Reshaping a minibinder against a PadR family regulator

The starting design is a 66-residue minibinder that rests its second and third helices on a PadR family transcriptional regulator from Spirochaetia. All structures and binding outcomes here are predictions, with no measurements behind them.

Target: MSAIDLVLLGLLVREEQSAYDLARQIETHDLGEVVRLSIPAVYKNVKSLHERGYLAAREERRGEMPERTVYALTENGRDYFYSLMEKYAAEKVRYRFDFNSVIMNLDKVPKKRREKLLALVKERLEKSGDEAVAGLAAWQQKLPMTGAILRQVELVNRALLAWINAVTKEL

Starting binder: GPTEQDVKDAVADFFAEQRATGRNPFRVDNASFRAIDARLGHDSAAMTLFFDLSAEESDEIRRAEQ

Predicted complex (target, then binder):
């Protein structure tokens, strides 16, 4: 997936790293609700980026220990990074939440059930906001711009909570 | 350090455990990664081989399911 490519290229743009180094960073904290990047996907997509000529591989030897492969962006990899930056910056914004399927059908259930359903949506919004903040905060040292994403998550979650409270009052 | 056979054994044990628990072997959660990493001595090359062999095993499973 091209978004996974952009995340991996971004982690490598200023520092060559092994797939193991990247996996260790992802193991500590995932990017949660922002970008889904699993440890197996790190290994698979780094290898794919190398096979496609976007990464150069260099072997490191440590005495009798097996070599480790360290990756760095090639010139083509840097060009691809910039092209993906532009692509995703210009991409259409989508406001897709699965709970919209509940909202769309609220008038099809008795009024007493509507209150329960909205309470469930609100509870999930509260929990999801806390989880996303925790995940993103762990990345700020390595990826300082995630602080801007953290602020975005907080604002969106606050807006969604205000919205669900308004819908609940109108029942 | 871990040998190639140590890595093969780790892959086999991992897929056997996933099958026994009904978990998806195509998804290695953080706890599984930590356990495999510790078993393989935190060795970068061994871990790379683990995921290479795991990908091959996953592909064979998918082909068998057609």
């Amino acid at each position: 997936m091209s978004a996974i490519d952009l995340v991996l290229l971004g982690l490598l743009v200023r520092e060559e790293q092994s797939a193991y180094d990247l996996a260790r960073q992802i193991e500590t904290h995932d990017l949660g609700e922002v970008v889904r990047l699993s440890i197996p996907a790190v290994y698979k997509n780094v290898k794919s980026l190398h096979e496609r000529g976007y990464l150069a591989a260099r072997e490191e030897r440590r005495g009798e220990m097996p070599e480790r492969t360290v990756y760095a962006l090639t010139e083509n990899g840097r060009d691809y990074f910039y092209s993906l930056m532009e692509k995703y910056a210009a991409e259409k914004v989508r406001y897709r939440f699965d709970f919209n399927s509940v909202i769309m059908n609220l008038d099809k259930v008795p009024k007493k059930r509507r209150e329960k359903l909205l309470a469930l949506v609100k509870e999930r919004l509260e929990k999801s906001g806390d989880e996303a903040v925790a995940g993103l905060a762990a990345w700020q040292q390595k990826l300082p711009m995630t602080g801007a994403i953290l602020r975005q998550v907080e604002l969106v979650n606050r807006a969604l909570l205000a919205w669900i409270n308004a819908v609940t009052k109108e029942l | 350090g871990p040998t190639e056979q140590d890595v093969k054994d780790a892959v086999a044990d991992f897929f056997a455990e996933q099958r026994a628990t009904g978990r998806n072997p195509f998804r290695v959660d953080n706890a599984s990664f930590r356990a495999i990493d510790a078993r393989l001595g935190h060795d970068s090359a061994a871990m790379t081989l683990f995921f290479d062999l795991s990908a091959e095993e996953s592909d064979e499973i998918r082909r068998a399911e057609q």

From the binder's second helix, Phe33 lies against target Ala23, Arg24, Glu27 and Ile39. Asn30 and Arg34 engage target Glu27, while Asp37 meets target Tyr20 and Arg24. From the third helix, Ser44 and Met47 also touch Tyr20, Phe51 covers target Ile39, Pro40 and Tyr43, and Asp52 pairs with target Lys47. Each candidate is built on the best design so far, the incumbent, and compared with it.

Candidate 1. With V28L+N30Y, the binder's predicted hold on the target loosens. Loop residue Val28 rests on target Pro40, whereas leucine only grazes Ile39. Tyrosine at binder position 30 reaches target Arg24, Glu27 and Thr28 but drops asparagine's hydrogen bond to the Glu27 backbone. The binder shifts, and its Phe33 and Arg34 lose their packing against Glu27.

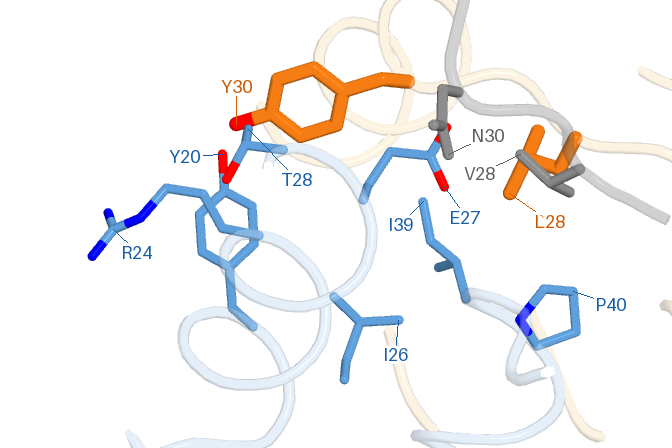
V28L+N30Y near target Glu27, Ile39 and Pro40, with old side chains gray, new ones orange and target residues blue. Here and below, any dashes link polar atoms that lie close in one sampled model; a bond that most other predictions lack is treated as absent in the text.

Candidate 2. The S44G+M47L variant is predicted to associate far less readily than the incumbent. Both original residues lean on target Tyr20, and Ser44 also touches Arg68. Removing one side chain and branching the other may leave that tyrosine poorly supported, but no reliable binding arrangement emerges to inspect.

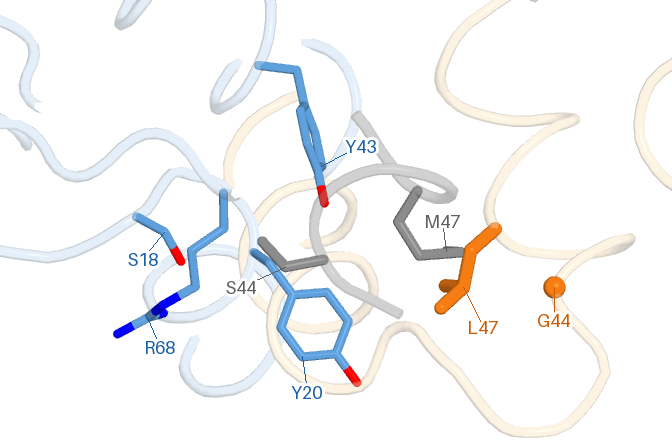
S44G+M47L overlaid on the incumbent's pose, beside target Tyr20 and Arg68.

Candidate 3. Once D37W+F51W is made, the modelled interaction is severely undermined. Tryptophan cannot reproduce binder Asp37's salt bridge to target Arg24, and it is bulkier than the Phe51 ring on target Ile39, Pro40 and Tyr43. The variant has no trustworthy placement, and either change could be responsible.

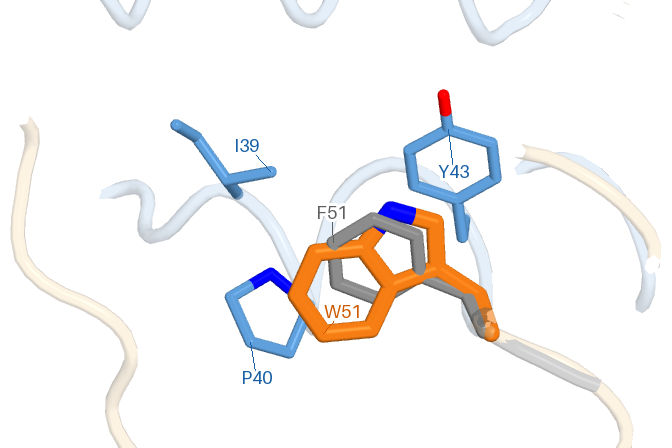
F51W superimposed on the incumbent's pose, near target Ile39, Pro40 and Tyr43.

Candidate 4. If D43S+T48D is introduced, binding is expected to improve. Binder Asp43, in a loop, brushes target Pro66, while serine makes no lasting contact. On the third helix, Thr48 skims target Tyr43, and aspartate skims Ala19 and Thr69 as well. The benefit may be indirect: binder Ala45 gains a backbone-to-backbone hydrogen bond with target strand residue Glu67, and binder Phe33 now reaches Tyr20. Both changes carry forward.

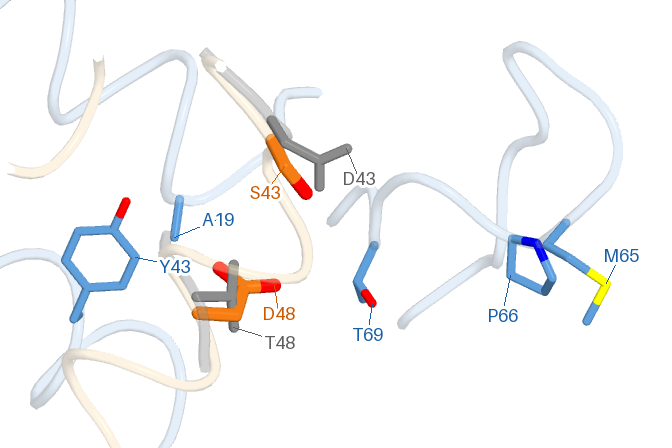
D43S+T48D with target Ala19, Tyr43, Pro66 and Thr69.

Candidate 5. After R34L+D48H, predicted affinity is much lower, and the binder finds no dependable position. Leucine cannot keep Arg34's salt bridge to target Glu27, a plausible cost. Histidine also replaces the newly acquired Asp48, so the loss cannot be pinned on the salt bridge alone.

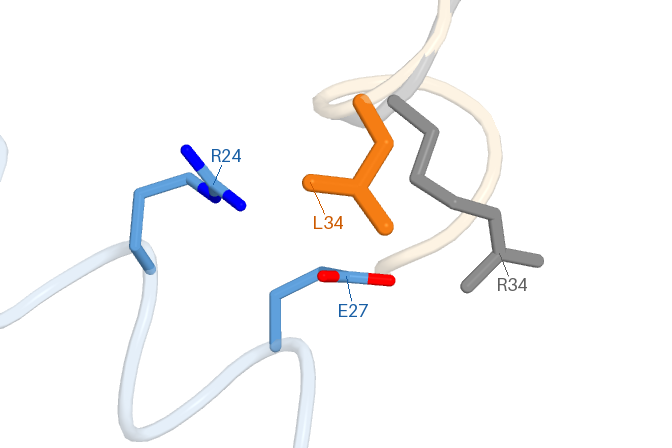
R34L laid over the incumbent's pose, next to target Arg24 and Glu27.

Candidate 6. Per the model, A45H+F51N probably lowers affinity. His45 keeps the backbone bond to target Glu67 and adds contact with Pro66. Asn51, however, touches only target Tyr43, giving up Ile39 and Pro40. A small polar side chain seems a poor cover for this nonpolar patch.

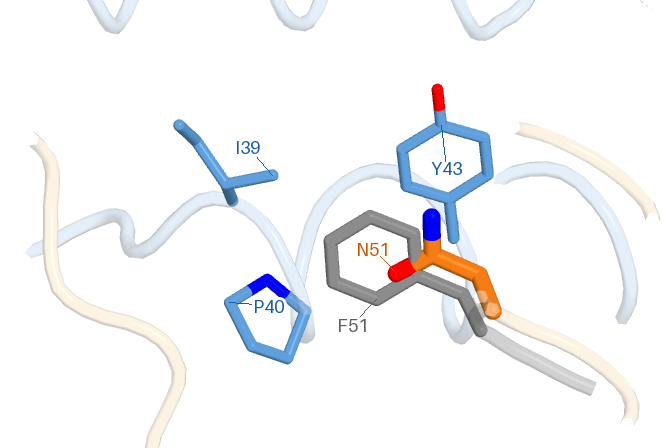
F51N facing target Ile39, Pro40 and Tyr43.

Candidate 7. With F33I+S44L, the computed grip loosens drastically, leaving no credible docking arrangement. The incumbent's Phe33 spans five target residues, Tyr20, Ala23, Arg24, Glu27 and Ile39, a reach that isoleucine probably cannot match. Leucine meanwhile puts a purely hydrocarbon side chain where Ser44 meets the target's charged Arg68.

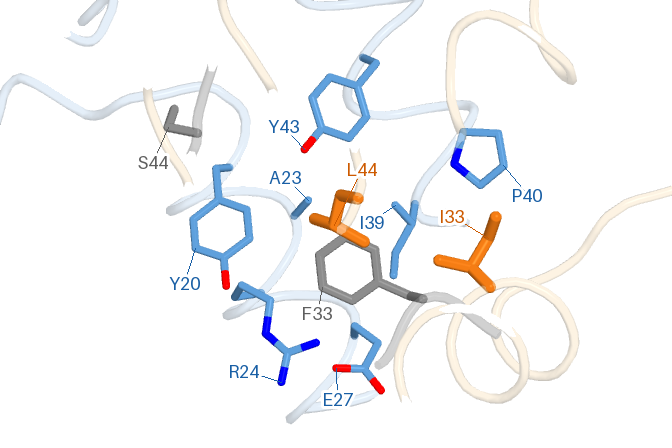
F33I+S44L in a view that includes target Tyr20, Ala23, Arg24, Glu27 and Ile39.

Candidate 8. The N30F+D37W variant is expected to associate much less readily, and its placement is uncertain. Large aromatics replace binder Asn30, which lies against target Glu27, and Asp37, which hydrogen bonds to target Tyr20. D37W has now featured in two steep declines, suggesting a poor fit, though it has a companion change each time.

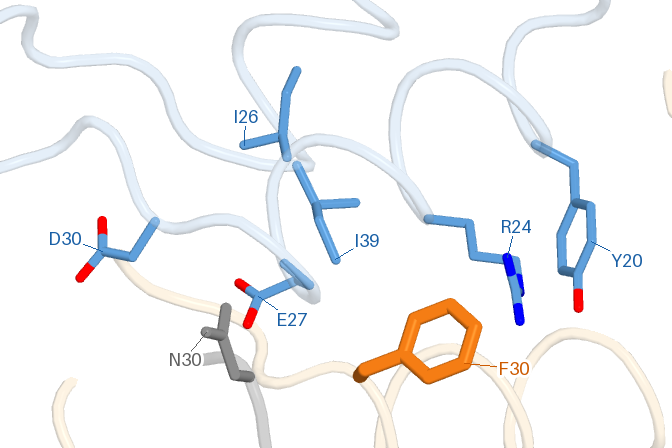
N30F near target Arg24, Ile26 and Glu27.

Candidate 9. Once S44E+S54W is made, the predicted interaction is greatly strengthened. Glu44 keeps serine's contacts with target Tyr20 and Arg68, and adds a hydrogen bond to Ser18 and a salt bridge to Arg68, at the price of approaching the like-charged Asp21. Further along the third helix, Ser54 has no consistent partner, but tryptophan settles against target Pro40. Charge pairing and added nonpolar contact could both contribute. This becomes the incumbent.

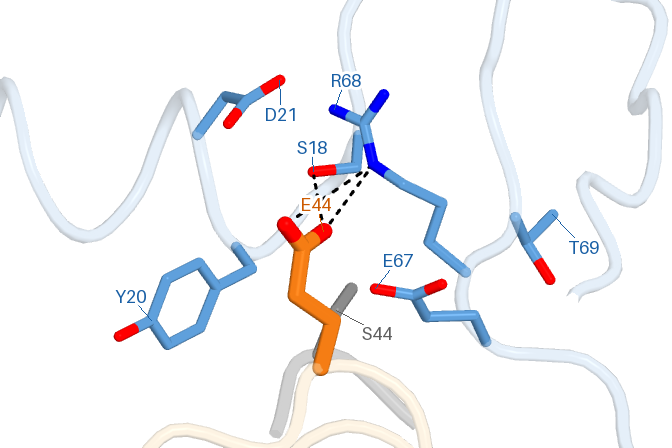
S44E among target Ser18, Tyr20, Asp21 and Arg68.

Candidate 10. If M47W+D48I is introduced, binding is predicted to weaken sharply. Trp47 extends methionine's contact with target Tyr20 to include Tyr43, and Ile48 presses on Tyr43 where aspartate only skims it. Yet binder Glu44 loses its salt bridge to Arg68, and Ala45 its backbone bond to Glu67. The extra bulk may pry this end of the helix off the target strand.

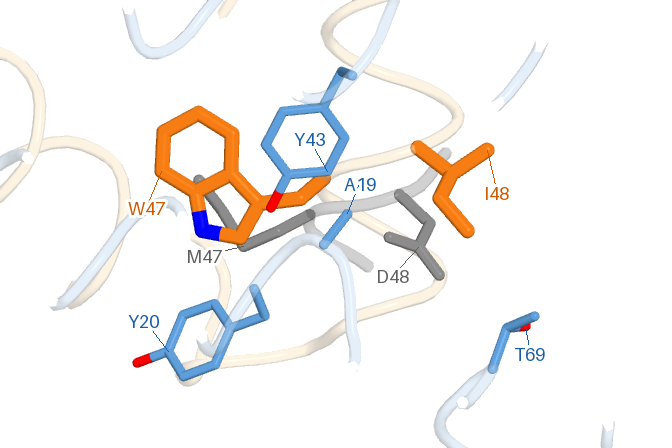
M47W+D48I with target Ala19, Tyr20, Tyr43 and Thr69.

Candidate 11. After H42N+F51Y, modelled affinity is lower. Binder loop position 42 grazes target Tyr20 either way, and Tyr51 keeps phenylalanine's three partners, Ile39, Pro40 and Tyr43. Binder Asn30 loses its hydrogen bond to the Glu27 backbone, but the local contacts do not explain the decline.

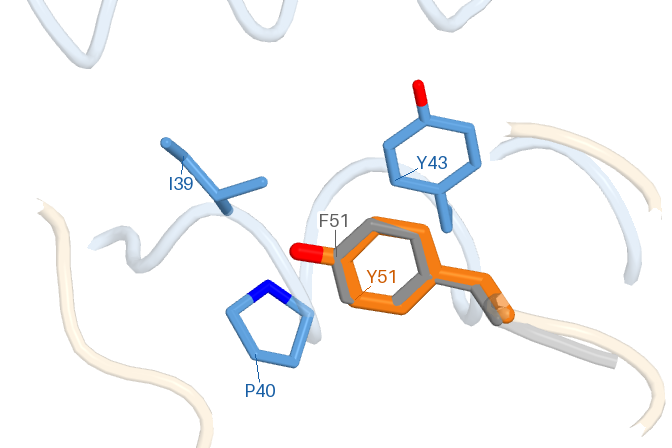
F51Y against target Ile39, Pro40 and Tyr43.

Candidate 12. According to the model, V28I+F51Q probably cuts affinity substantially. Ile28 sits on target Pro40 just as valine does. Gln51, like asparagine earlier, holds on to target Tyr43 but leaves Ile39 and Pro40, which makes that lost nonpolar contact the likelier cause.

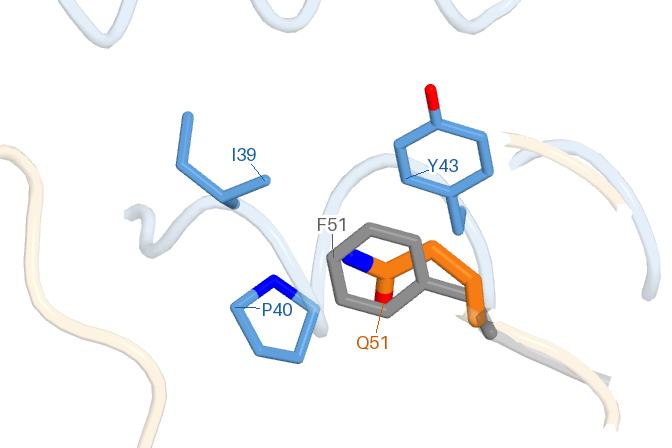
F51Q beside target Ile39, Pro40 and Tyr43.

Candidate 13. With D37R+E44M, the predicted hold slackens greatly. Arg37 gains a salt bridge to target Glu27, but forfeits aspartate's hydrogen bond to Tyr20 and brings positive charge close to Arg24. Met44 still touches target Tyr20 and Arg68, without glutamate's bonds to Ser18 and Arg68. Binder Phe33 also slips off Arg24. One new charge pair apparently cannot repay these losses.

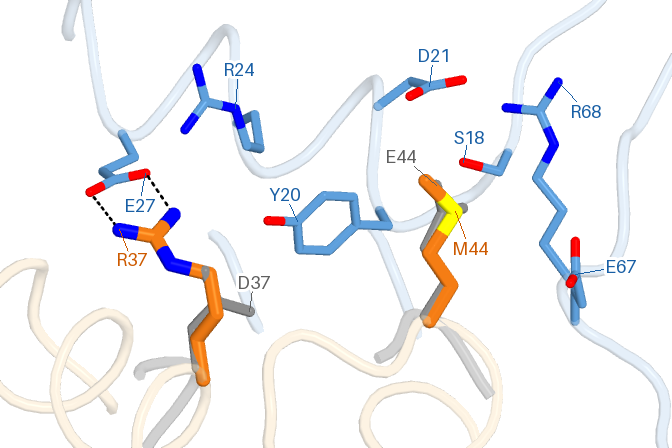
D37R+E44M with target Ser18, Tyr20, Arg24, Glu27 and Arg68.

Candidate 14. The E44I+M47V variant is computed to associate less readily. Both new residues still touch target Tyr20, but Ile44 can form neither the Ser18 hydrogen bond nor the Arg68 salt bridge. Binder Asp48 gains a hydrogen bond to Tyr43, while Ala45 loses its link to Glu67. Packing alone seems a poor substitute for the polar bonds at position 44.

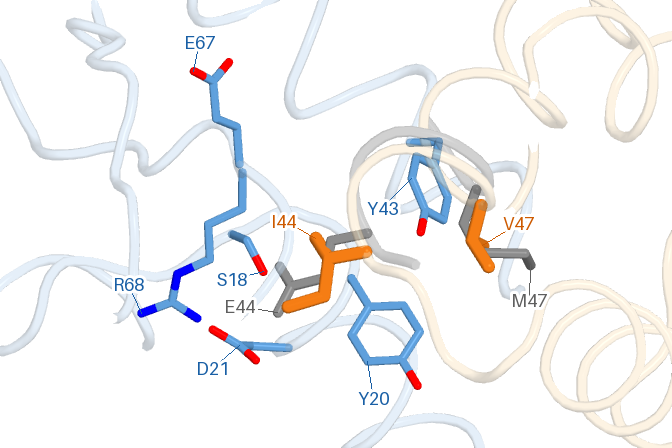
E44I+M47V near target Ser18, Tyr20, Tyr43 and Arg68.

Candidate 15. Once E44D+D52F is made, the predicted interaction stays about as it was. The shorter Asp44 reproduces glutamate's contacts, including the bonds to target Ser18 and Arg68. Phe52 gives up the salt bridge to target Lys47 and merely brushes it, and binder Ala45's backbone bond also goes. Neither link looks essential in this setting. The incumbent stays.

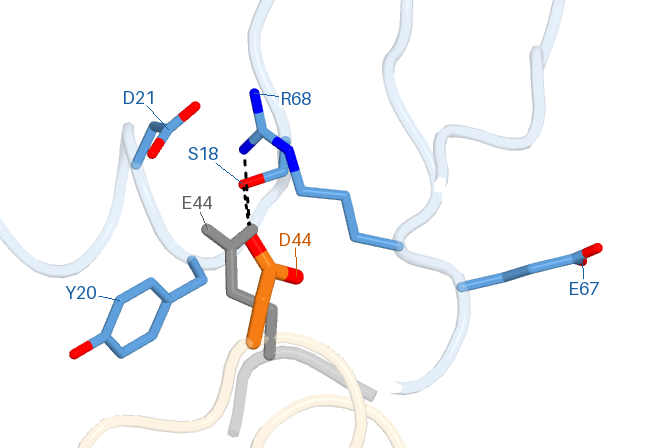
E44D with target Ser18, Tyr20, Asp21 and Arg68.

Candidate 16. If F33D+R34F is introduced, binding is expected to weaken severely, with no convincing bound arrangement. Aspartate swaps the binder's broad Phe33 ring for a negative charge near target Ile39 and Glu27, while phenylalanine removes Arg34's salt bridge to Glu27. Packing and charge pairing probably suffer together.

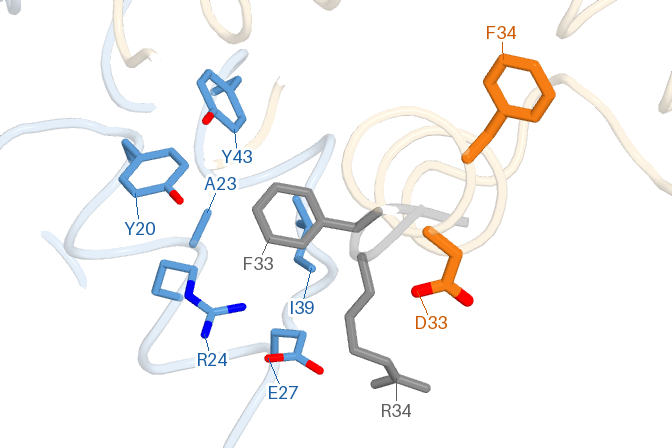
F33D+R34F placed on the incumbent's pose, near target Ala23, Arg24, Glu27 and Ile39.

Candidate 17. After R34N+F51L, computed affinity is lower. Asn34 trades the salt bridge for hydrogen bonds to target Arg24 and Glu27. Leu51 keeps target Pro40 and Tyr43 but misses Ile39, and binder Phe33 loses contact with Glu27. Both replacements appear to do only part of the original job.

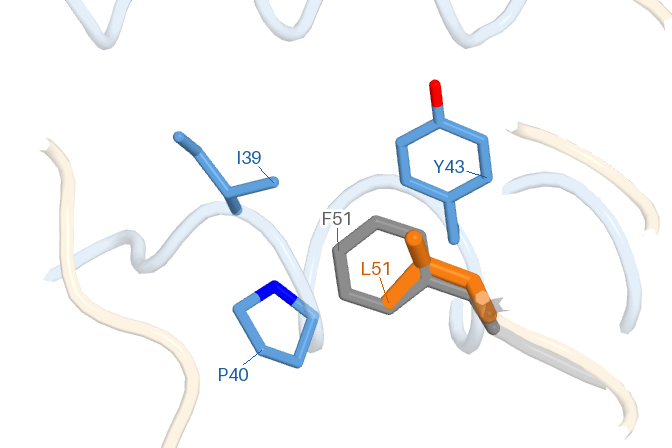
F51L alongside target Ile39, Pro40 and Tyr43.

Candidate 18. Per the model, F33W+A45N probably leaves affinity about the same. Trp33 keeps phenylalanine's partners, adds target Tyr20 and hydrogen bonds to Tyr43. Asn45 retains the backbone link to target Glu67 and adds hydrogen bonds to the backbones of Pro66 and Arg68. Binder Asn30 loses its bond to the Glu27 backbone. The extra contacts bring no clear gain, and the incumbent stays.

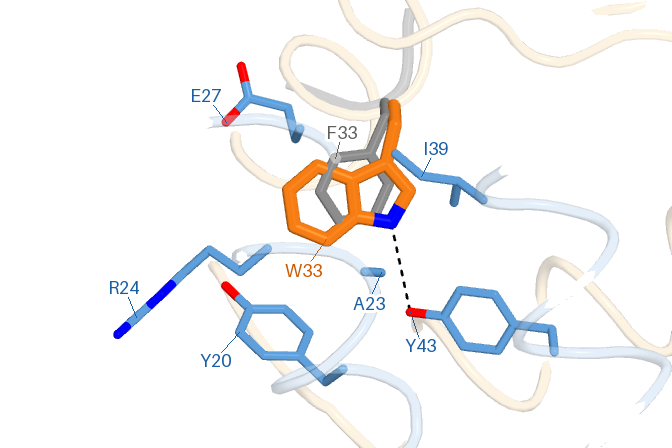
F33W amid target Tyr20, Ala23, Arg24, Glu27, Ile39 and Tyr43.

The best design overall is candidate 9, carrying D43S+S44E+T48D+S54W. It is predicted to bind far better than the start, with a confidently modelled interface.

Final binder: GPTEQDVKDAVADFFAEQRATGRNPFRVDNASFRAIDARLGHSEAAMDLFFDLWAEESDEIRRAEQ

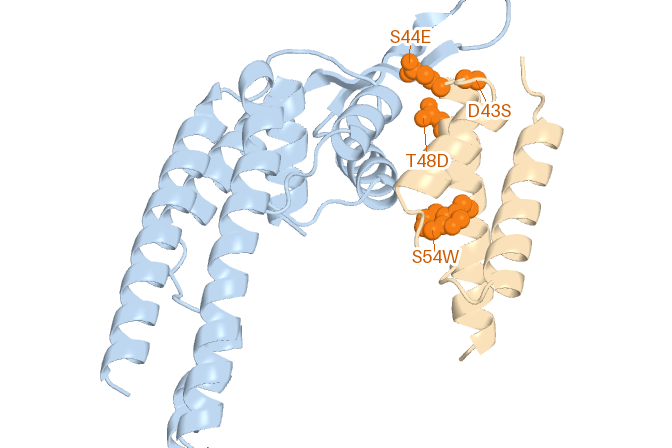
The whole final complex, with the target pale blue, the binder pale orange and side chains that differ from the start as orange spheres.

What does this target want? Changes came in pairs, so single-position lessons are inferences, but the predictions favor two aromatic anchors. Binder position 33 suits phenylalanine or tryptophan across target Ala23, Arg24, Glu27 and Ile39. Position 51 suits phenylalanine on target Ile39, Pro40 and Tyr43, and every candidate that replaces it fares worse. Val28 and Trp54 add cover on Pro40.

Around those anchors, the predictions favor matched polar groups: glutamate or aspartate at binder position 44 for target Ser18 and Arg68, Asp37 for target Tyr20, and Asn30 and Arg34 for target Glu27. Met47 against Tyr20 is worth keeping, as is the Ser43 and Asp48 pair, while positions 45 and 52 look more forgiving.

They argue against nonpolar residues at binder positions 34 and 44, tryptophan or arginine at 37, small side chains at 33, and added bulk at 47 and 48, where new contacts can come at the expense of existing bonds.